# Fitting a nanobody to the strands and loops of an ApaG domain

This site on an ApaG domain from Verrucomicrobiae poses a mixed chemical problem. Its strands and loops display oily side chains beside polar groups and exposed backbone, so a binder must cover the former while replacing the hydrogen bonds that the latter make with water.

Target sequence: MYMPNLTAPADRPHPFVYFITIRNGSSLTVTVRARKWVVRQGNGEVIVVEGDGVVGQFPRLEPGGEFSYNSCHTVSHSGEAGGAYFVDTDDGQRFSVRIPPFRLELPQWV

Starting nanobody: QVQLQESGGGLVAAGGSLRLSCAASGNLSGVIATGWYRQAPGKERELVASIFSNGRPFYADSVKGRFTISRDNAKNTVYLAMASLKPEDTAVYYCAAMSLLRGPPSGSSGGVEYYWGQGTQVTVSS

Folding the sequences together gives this model.
Amino acid sequence: MYMPNLTAPADRPHPFVYFITIRNGSSLTVTVRARKWVVRQGNGEVIVVEGDGVVGQFPRLEPGGEFSYNSCHTVSHSGEAGGAYFVDTDDGQRFSVRIPPFRLELPQWV
Amino acid sequence: QVQLQESGGGLVAAGGSLRLSCAASGNLSGVIATGWYRQAPGKERELVASIFSNGRPFYADSVKGRFTISRDNAKNTVYLAMASLKPEDTAVYYCAAMSLLRGPPSGSSGGVEYYWGQGTQVTVSS
Repeated sequence: MYMPNLTAPADRPHPFVYFITIRNGSSLTVTVRARKWVVRQGNGEVIVVEGDGVVGQFPRLEPGGEFSYNSCHTVSHSGEAGGAYFVDTDDGQRFSVRIPPFRLELPQWV
Repeated sequence: QVQLQESGGGLVAAGGSLRLSCAASGNLSGVIATGWYRQAPGKERELVASIFSNGRPFYADSVKGRFTISRDNAKNTVYLAMASLKPEDTAVYYCAAMSLLRGPPSGSSGGVEYYWGQGTQVTVSS
């Protein structure tokens, strides 16, 4: 969701708010440990966003569990956002879970 | 840094109402949204409602039509008016602020940083 009236940095003046639900469809209990976002802009520039957890939390999701949050990407050009979450299972394995990519489209008059 | 203080929780009968308050202080210049999450026993936090700096609200489907989020800019306070409360609304309610980071991220990464309050208990008796 493009929200042009929000505060944004001068070099990335276009904020996009997005809403995420992470659902554990597996039979294992998992904990979300990290995320990595990659935003590929139409001008060829790439923005990489990574860090621990999500929204300052490390959700522990039993089978069928969900965690919902919102966040924001700021961009300079239209582009595509995607990436992965990194989760740990209770038995000590680590998996990556792909984030299906989605478009960040500026209005044509920009 | 942003500091958030919740108030207004308590015990209420089903069908009743409460209003939660979240007072914000510190460096608010980058804050683009303030909202409420809740955490019921044995569950993870879930987003309940947000209000963005342009005044646009968001509501989770489970509370739409029953809860109203609002902001008093003079007091830097966000309110959650909860009506038609159900036992399923029983949870610790947390205020959260989303603040934009300037420049390349470090440690917090992602162009945003979150600040959380301590939580206020809401208990809806049947």

Every structure and binding verdict here comes from computation, with nothing measured. Residues are numbered sequentially along each chain, not by an antibody scheme. Each step makes substitutions in the baseline, the best nanobody so far, within its binding loops CDR1, CDR2 and CDR3.

## Step 1

What is the expected effect of M98T, G103D and Y114M on binding?

They are expected to diminish it greatly. In the baseline, binder M98 and Y114 both rest against target S71, and Y114 hydrogen-bonds to that serine and the backbone of target N70. Binder G103 has no stable partner. The variant cannot be placed reliably, but methionine lacks tyrosine's hydroxyl and threonine has a short reach, which may undo this patch.

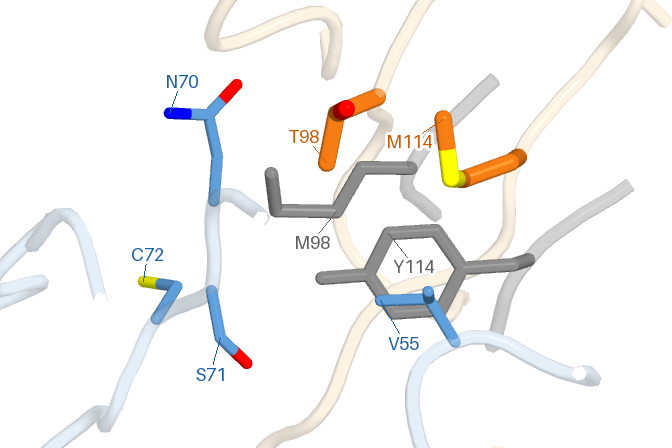
Y114M and M98T near target V55, N70 and S71, with old side chains gray, new ones orange and target residues blue. The close-ups each come from a single predicted structure, whose polar contacts are dashed; a bond that most other predictions lack is treated as absent in the text.

## Step 2

Do I32L, N54K and M98T make the nanobody stickier?

No, it is predicted to be far less sticky. Binder I32 normally nestles among target L6, T7 and C72, while binder N54 touches target L6. No dependable model of the variant emerges. M98T features in a second large loss, which casts suspicion on shortening that side chain without isolating it.

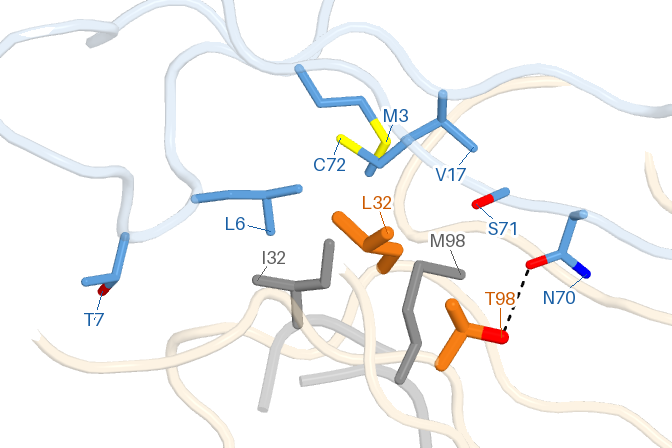
I32L and M98T beside target L6, T7, N70, S71 and C72.

## Step 3

Do I32N, F58I and R102F reduce the nanobody's hold on the target?

Yes, the predicted hold is much reduced. Binder F58 lies against target F19 in the baseline, and binder R102 makes no lasting contact. The new arrangement is uncertain, but a polar asparagine plausibly suits target L6 and C72 less well than isoleucine does.

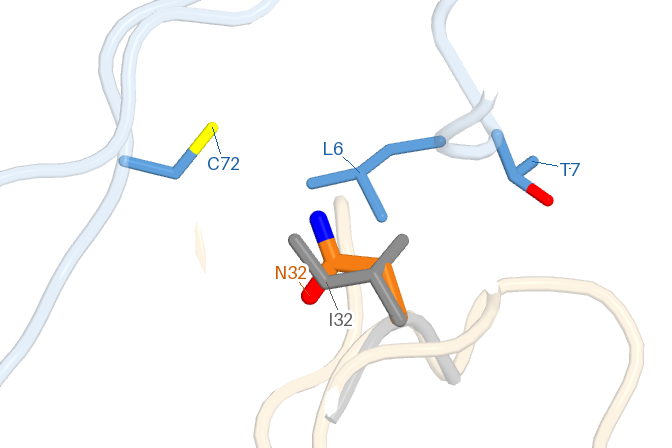
I32N beside target L6, T7 and C72.

## Step 4

Can I introduce I32Q, S50H and S53N without losing binding?

No, binding is predicted to drop. Binder Q32 gains a hydrogen bond to the backbone of target T7 but leaves target C72. Binder H50 keeps the bond to target N70, and binder N53 only grazes target L6, as serine did. Packing also disappears between binder N54 and target L6, and between binder M98 and target N70. The new bond apparently cannot repay these losses.

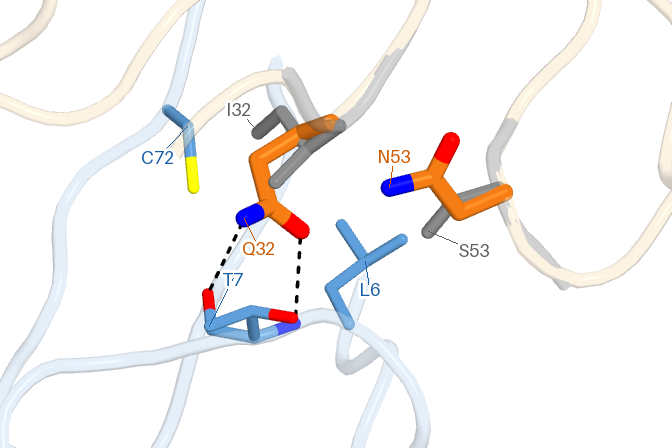
I32Q and S53N near target L6, T7 and C72.

## Step 5

How are F52L, F58V and L100V expected to affect binding?

They are expected to weaken it. Binder F52 spans target M3, L6, V17 and F19; leucine picks up target M1 but gives up L6 and F19. Binder V58 still meets target F19, while binder V100 merely brushes the loop where leucine pressed on target T7 and A8. Despite a few new contacts elsewhere, the smaller side chains seem to cover this surface less well.

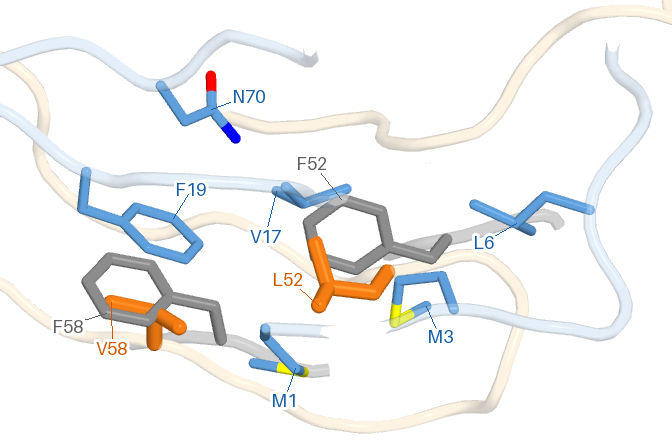
F52L and F58V among target M1, M3, L6, V17 and F19.

## Step 6

Is the nanobody stickier with I32L, F58I and G103A?

No, it is modelled as about equally sticky, so the baseline stays. Binder L32 keeps target C72 but loses L6 and T7, binder I58 still covers target F19, and binder A103 has no regular partner. New CDR3 contacts with target P9, R12 and V48 may compensate. Since I32L and F58I are tolerated here, their companions become the likelier culprits in steps 2 and 3.

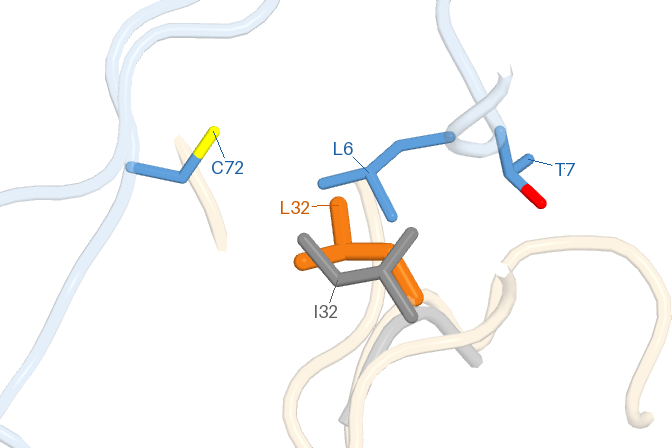
I32L beside target L6, T7 and C72.

## Step 7

Do F52V, L100T and S108T loosen the nanobody's hold?

Yes, the computed hold is looser. Binder S108 has no consistent contact to lose, and the variant has no trustworthy placement. As in step 5, shrinking binder F52 and L100 probably removes nonpolar cover from the target's N-terminal loop and neighbouring strand.

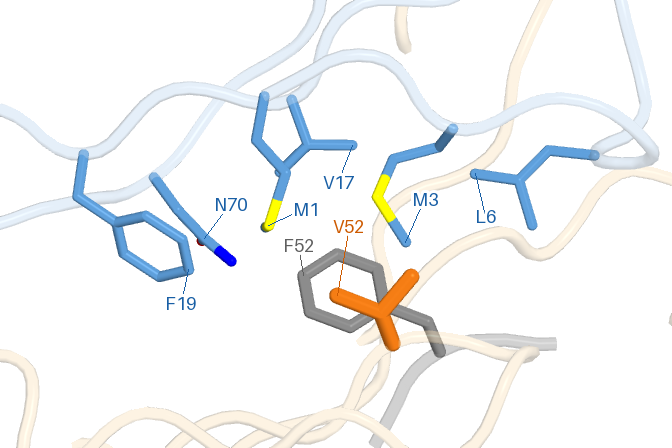
F52V among target M3, L6, V17 and F19.

## Step 8

Can I make F58Y, G111V and Y114H without sacrificing binding?

Yes, binding is predicted to improve, and all three enter the baseline. Binder Y58 stays on target F19, while binder V111 loses glycine's faint touch on target V49. Binder H114 retains the packing on target V55 and S71 and the bond to the N70 backbone, though not the bond to S71.

In the framework, the backbone of binder L47 gains another hydrogen bond to target S68, while binder R45 leaves target Q57. The smaller ring at 114 may let the nanobody settle better, but no substitution can be credited alone.

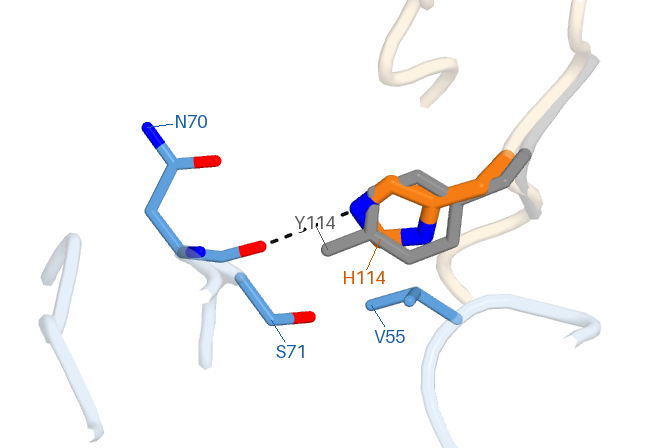
Y114H beside target V55, N70 and S71.

## Step 9

What should M98S, S109D and H114F do to binding?

They are expected to diminish it sharply. In the new baseline, binder S109 hydrogen-bonds to target D11, so aspartate could bring like charges together. Phenylalanine cannot reproduce binder H114's bond to target N70, and serine offers little of binder M98's bulk. These remain inferences, since the variant's placement is unresolved.

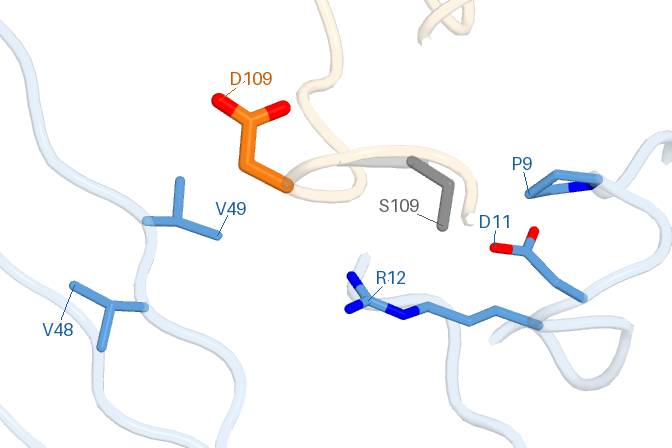
S109D, laid onto the earlier design's pose, near target P9, D11 and R12.

## Step 10

Do S53L, R56I and Y58R make a stickier binder?

No, the prediction is for a much less sticky one. Binder L53 gains packing on target L6, but binder I56 abandons target M1 and M3. Binder R58 reaches target M1 and F19, although a flexible, charged chain may be a poor replacement for a ring there. Binder I32 also slips off target T7, and the extra bond to target S68 disappears.

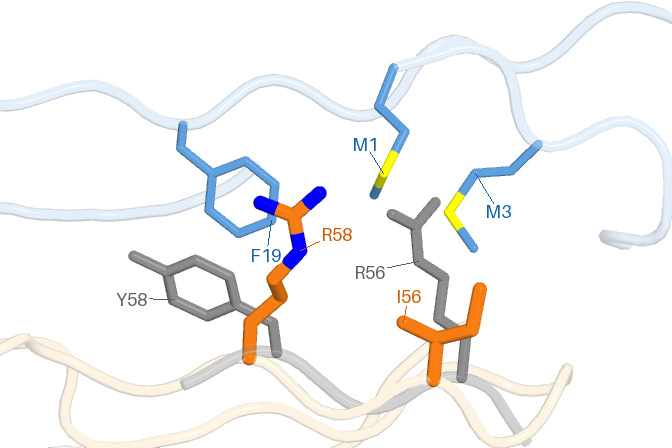
Y58R and R56I near target M1, M3 and F19.

## Step 11

Is the hold reduced by F52L, N54S and S109Q?

Yes, the modelled hold is far weaker. In the baseline, binder F52 covers target M3, V17 and F19, binder N54 touches target L6, and binder S109 engages target P9, D11 and R12. No reliable structure shows what survives, though F52L may again leave the oily patch underfilled.

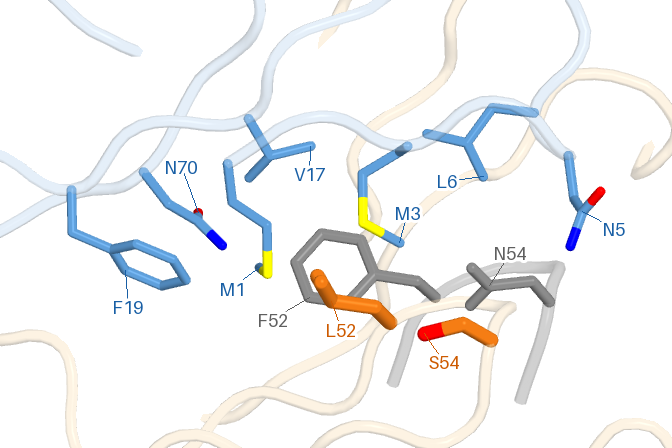
F52L and N54S among target M3, N5, L6, V17 and F19.

## Step 12

Can I order P57T, L100Y and V112L without worrying about binding?

Yes, predicted binding improves, and all three are carried forward. Binder Y100 gives up target A8 and T74, keeps P9, and both packs against T7 and hydrogen-bonds to its backbone. Tyrosine plausibly suits this loop by offering a ring and a hydroxyl together, though its share is not isolated.

Binder L112 stays on target C72, and position 57 still has no steady partner. Elsewhere, binder R45 forms a backbone-to-backbone hydrogen bond with target S68, and CDR2 adds packing on target N5 and L6.

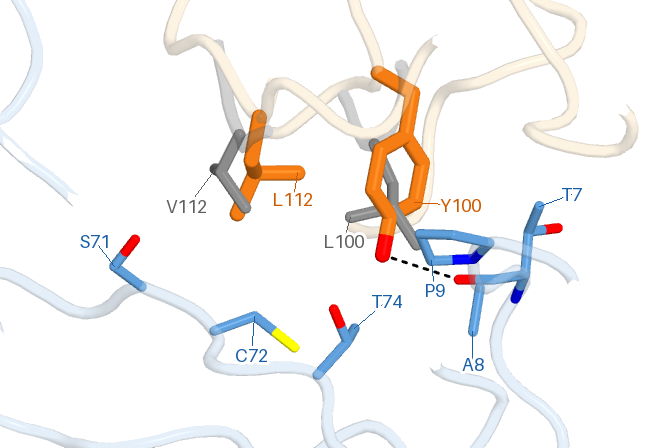
L100Y and V112L near target T7, A8, P9, C72 and T74.

## Step 13

What effect is expected from F52W, Y100E and G110D?

A large loss of binding is expected. Glutamate removes the ring lying on target T7 and P9, and tryptophan may be too bulky beside target M3, L6 and V17. Aspartate adds charge where binder G110 skims target P9. Without a credible model of the variant, these explanations are tentative.

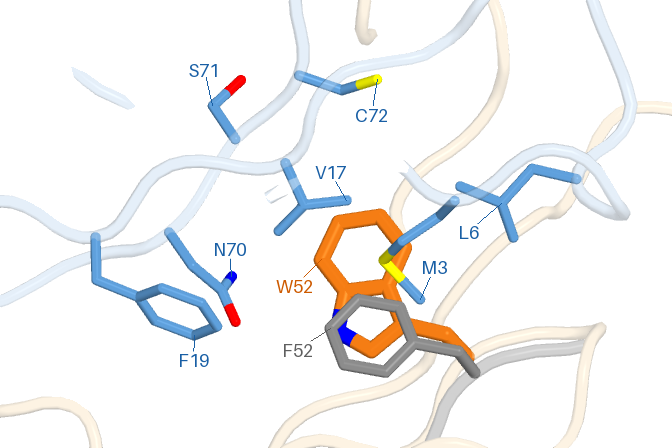
F52W among target M3, L6, V17 and F19.

## Step 14

Does the nanobody become stickier with S106I, L112I and H114Y?

No, it is computed to be far less sticky. Binder I106 loses a glancing contact with target A10, and binder I112 keeps target C72. Binder Y114 regains its bond to target S71 but no longer packs on it. Further away, binder E44 and R45 lose target F67, and R45 loses its bond to target S68, suggesting a poorer seating of the framework.

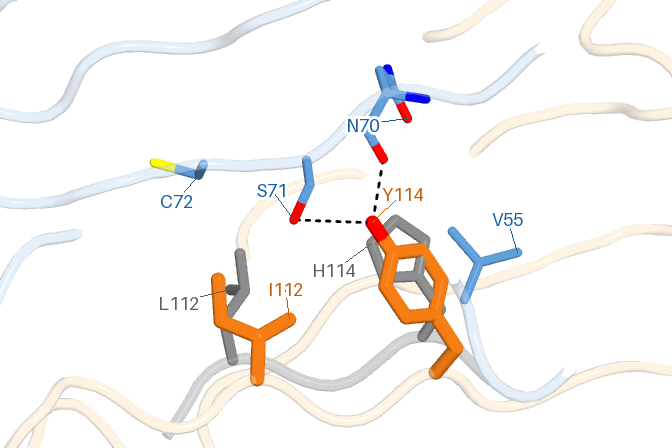
H114Y and L112I beside target V55, N70, S71 and C72.

## Step 15

Do S53N, Y58F and S106G weaken the hold on the target?

Yes, the predicted hold weakens. Binder N53 gains a hydrogen bond to target T7, binder F58 keeps target F19, and binder G106 loses only a light touch on target A10. These local contacts do not explain the drop, although binder R45 again loses its bond to target S68.

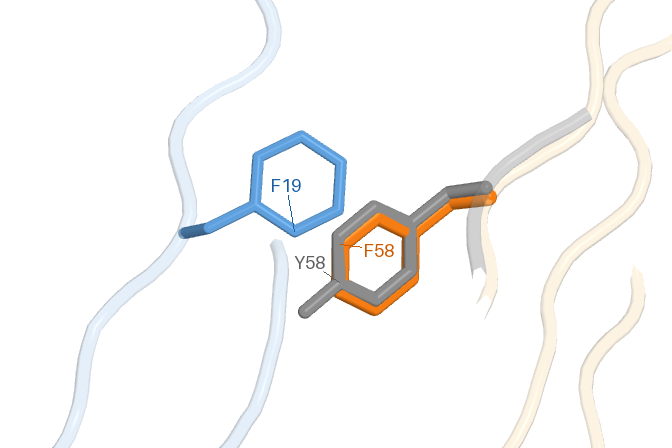
Y58F beside target F19.

## Step 16

Can I adopt Y58I, Y100L and H114Y and keep binding intact?

No, binding is predicted to fall steeply. Binder I58 moves from target F19 to N70, and binder L100 lies on target A8 and P9 without bonding to T7. Binder Y114 bonds to target N70 and S71, yet the same framework contacts vanish as in step 14. H114Y, common to both, is a plausible but unproven cause.

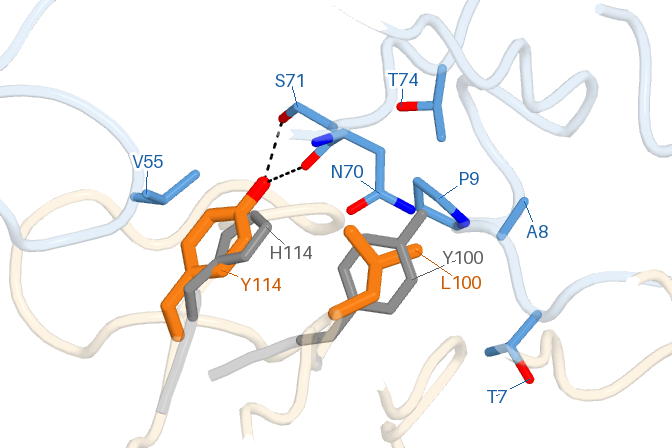
Y100L and H114Y near target T7, A8, P9, V55, N70 and S71.

## What does this target want from a binder?

The best design comes from step 12 and carries P57T, F58Y, L100Y, G111V, V112L and Y114H. It is predicted to bind far better than the start, with moderate confidence in its modelled interface.

Final nanobody: QVQLQESGGGLVAAGGSLRLSCAASGNLSGVIATGWYRQAPGKERELVASIFSNGRTYYADSVKGRFTISRDNAKNTVYLAMASLKPEDTAVYYCAAMSYLRGPPSGSSGVLEHYWGQGTQVTVSS

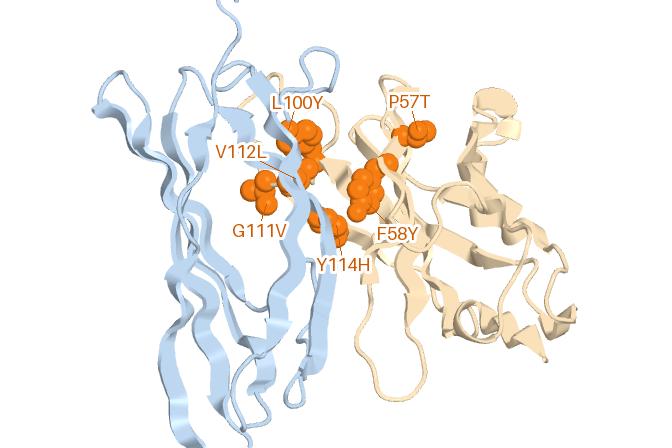
The final complex, with the target pale blue, the binder pale orange and side chains that differ from the start as orange spheres.

The predictions favor a framework seated against the target strand from F67 to N70. Binder Y37, E44, R45 and L47 pack along it, and the last two pair their backbones with target S68.

Around that anchor, they favor well-sized nonpolar cover: binder F52 on target M3, L6 and V17, binder Y58 on target F19, binder I32 and L112 on target C72, and binder M98 across target N70 and S71. The long side chain of binder R56 lies on target M1 and M3. Where target backbone is available, they favor rings that also hydrogen-bond, with binder Y100 at target T7 and binder H114 at target N70.

They disfavor designs with polar residues at binder position 32, short ones at 98, a resized 52, or acids at 100 and 109, as well as those that gain a side-chain hydrogen bond while losing backbone pairing. Because the substitutions come in groups, each single-position preference remains an inference.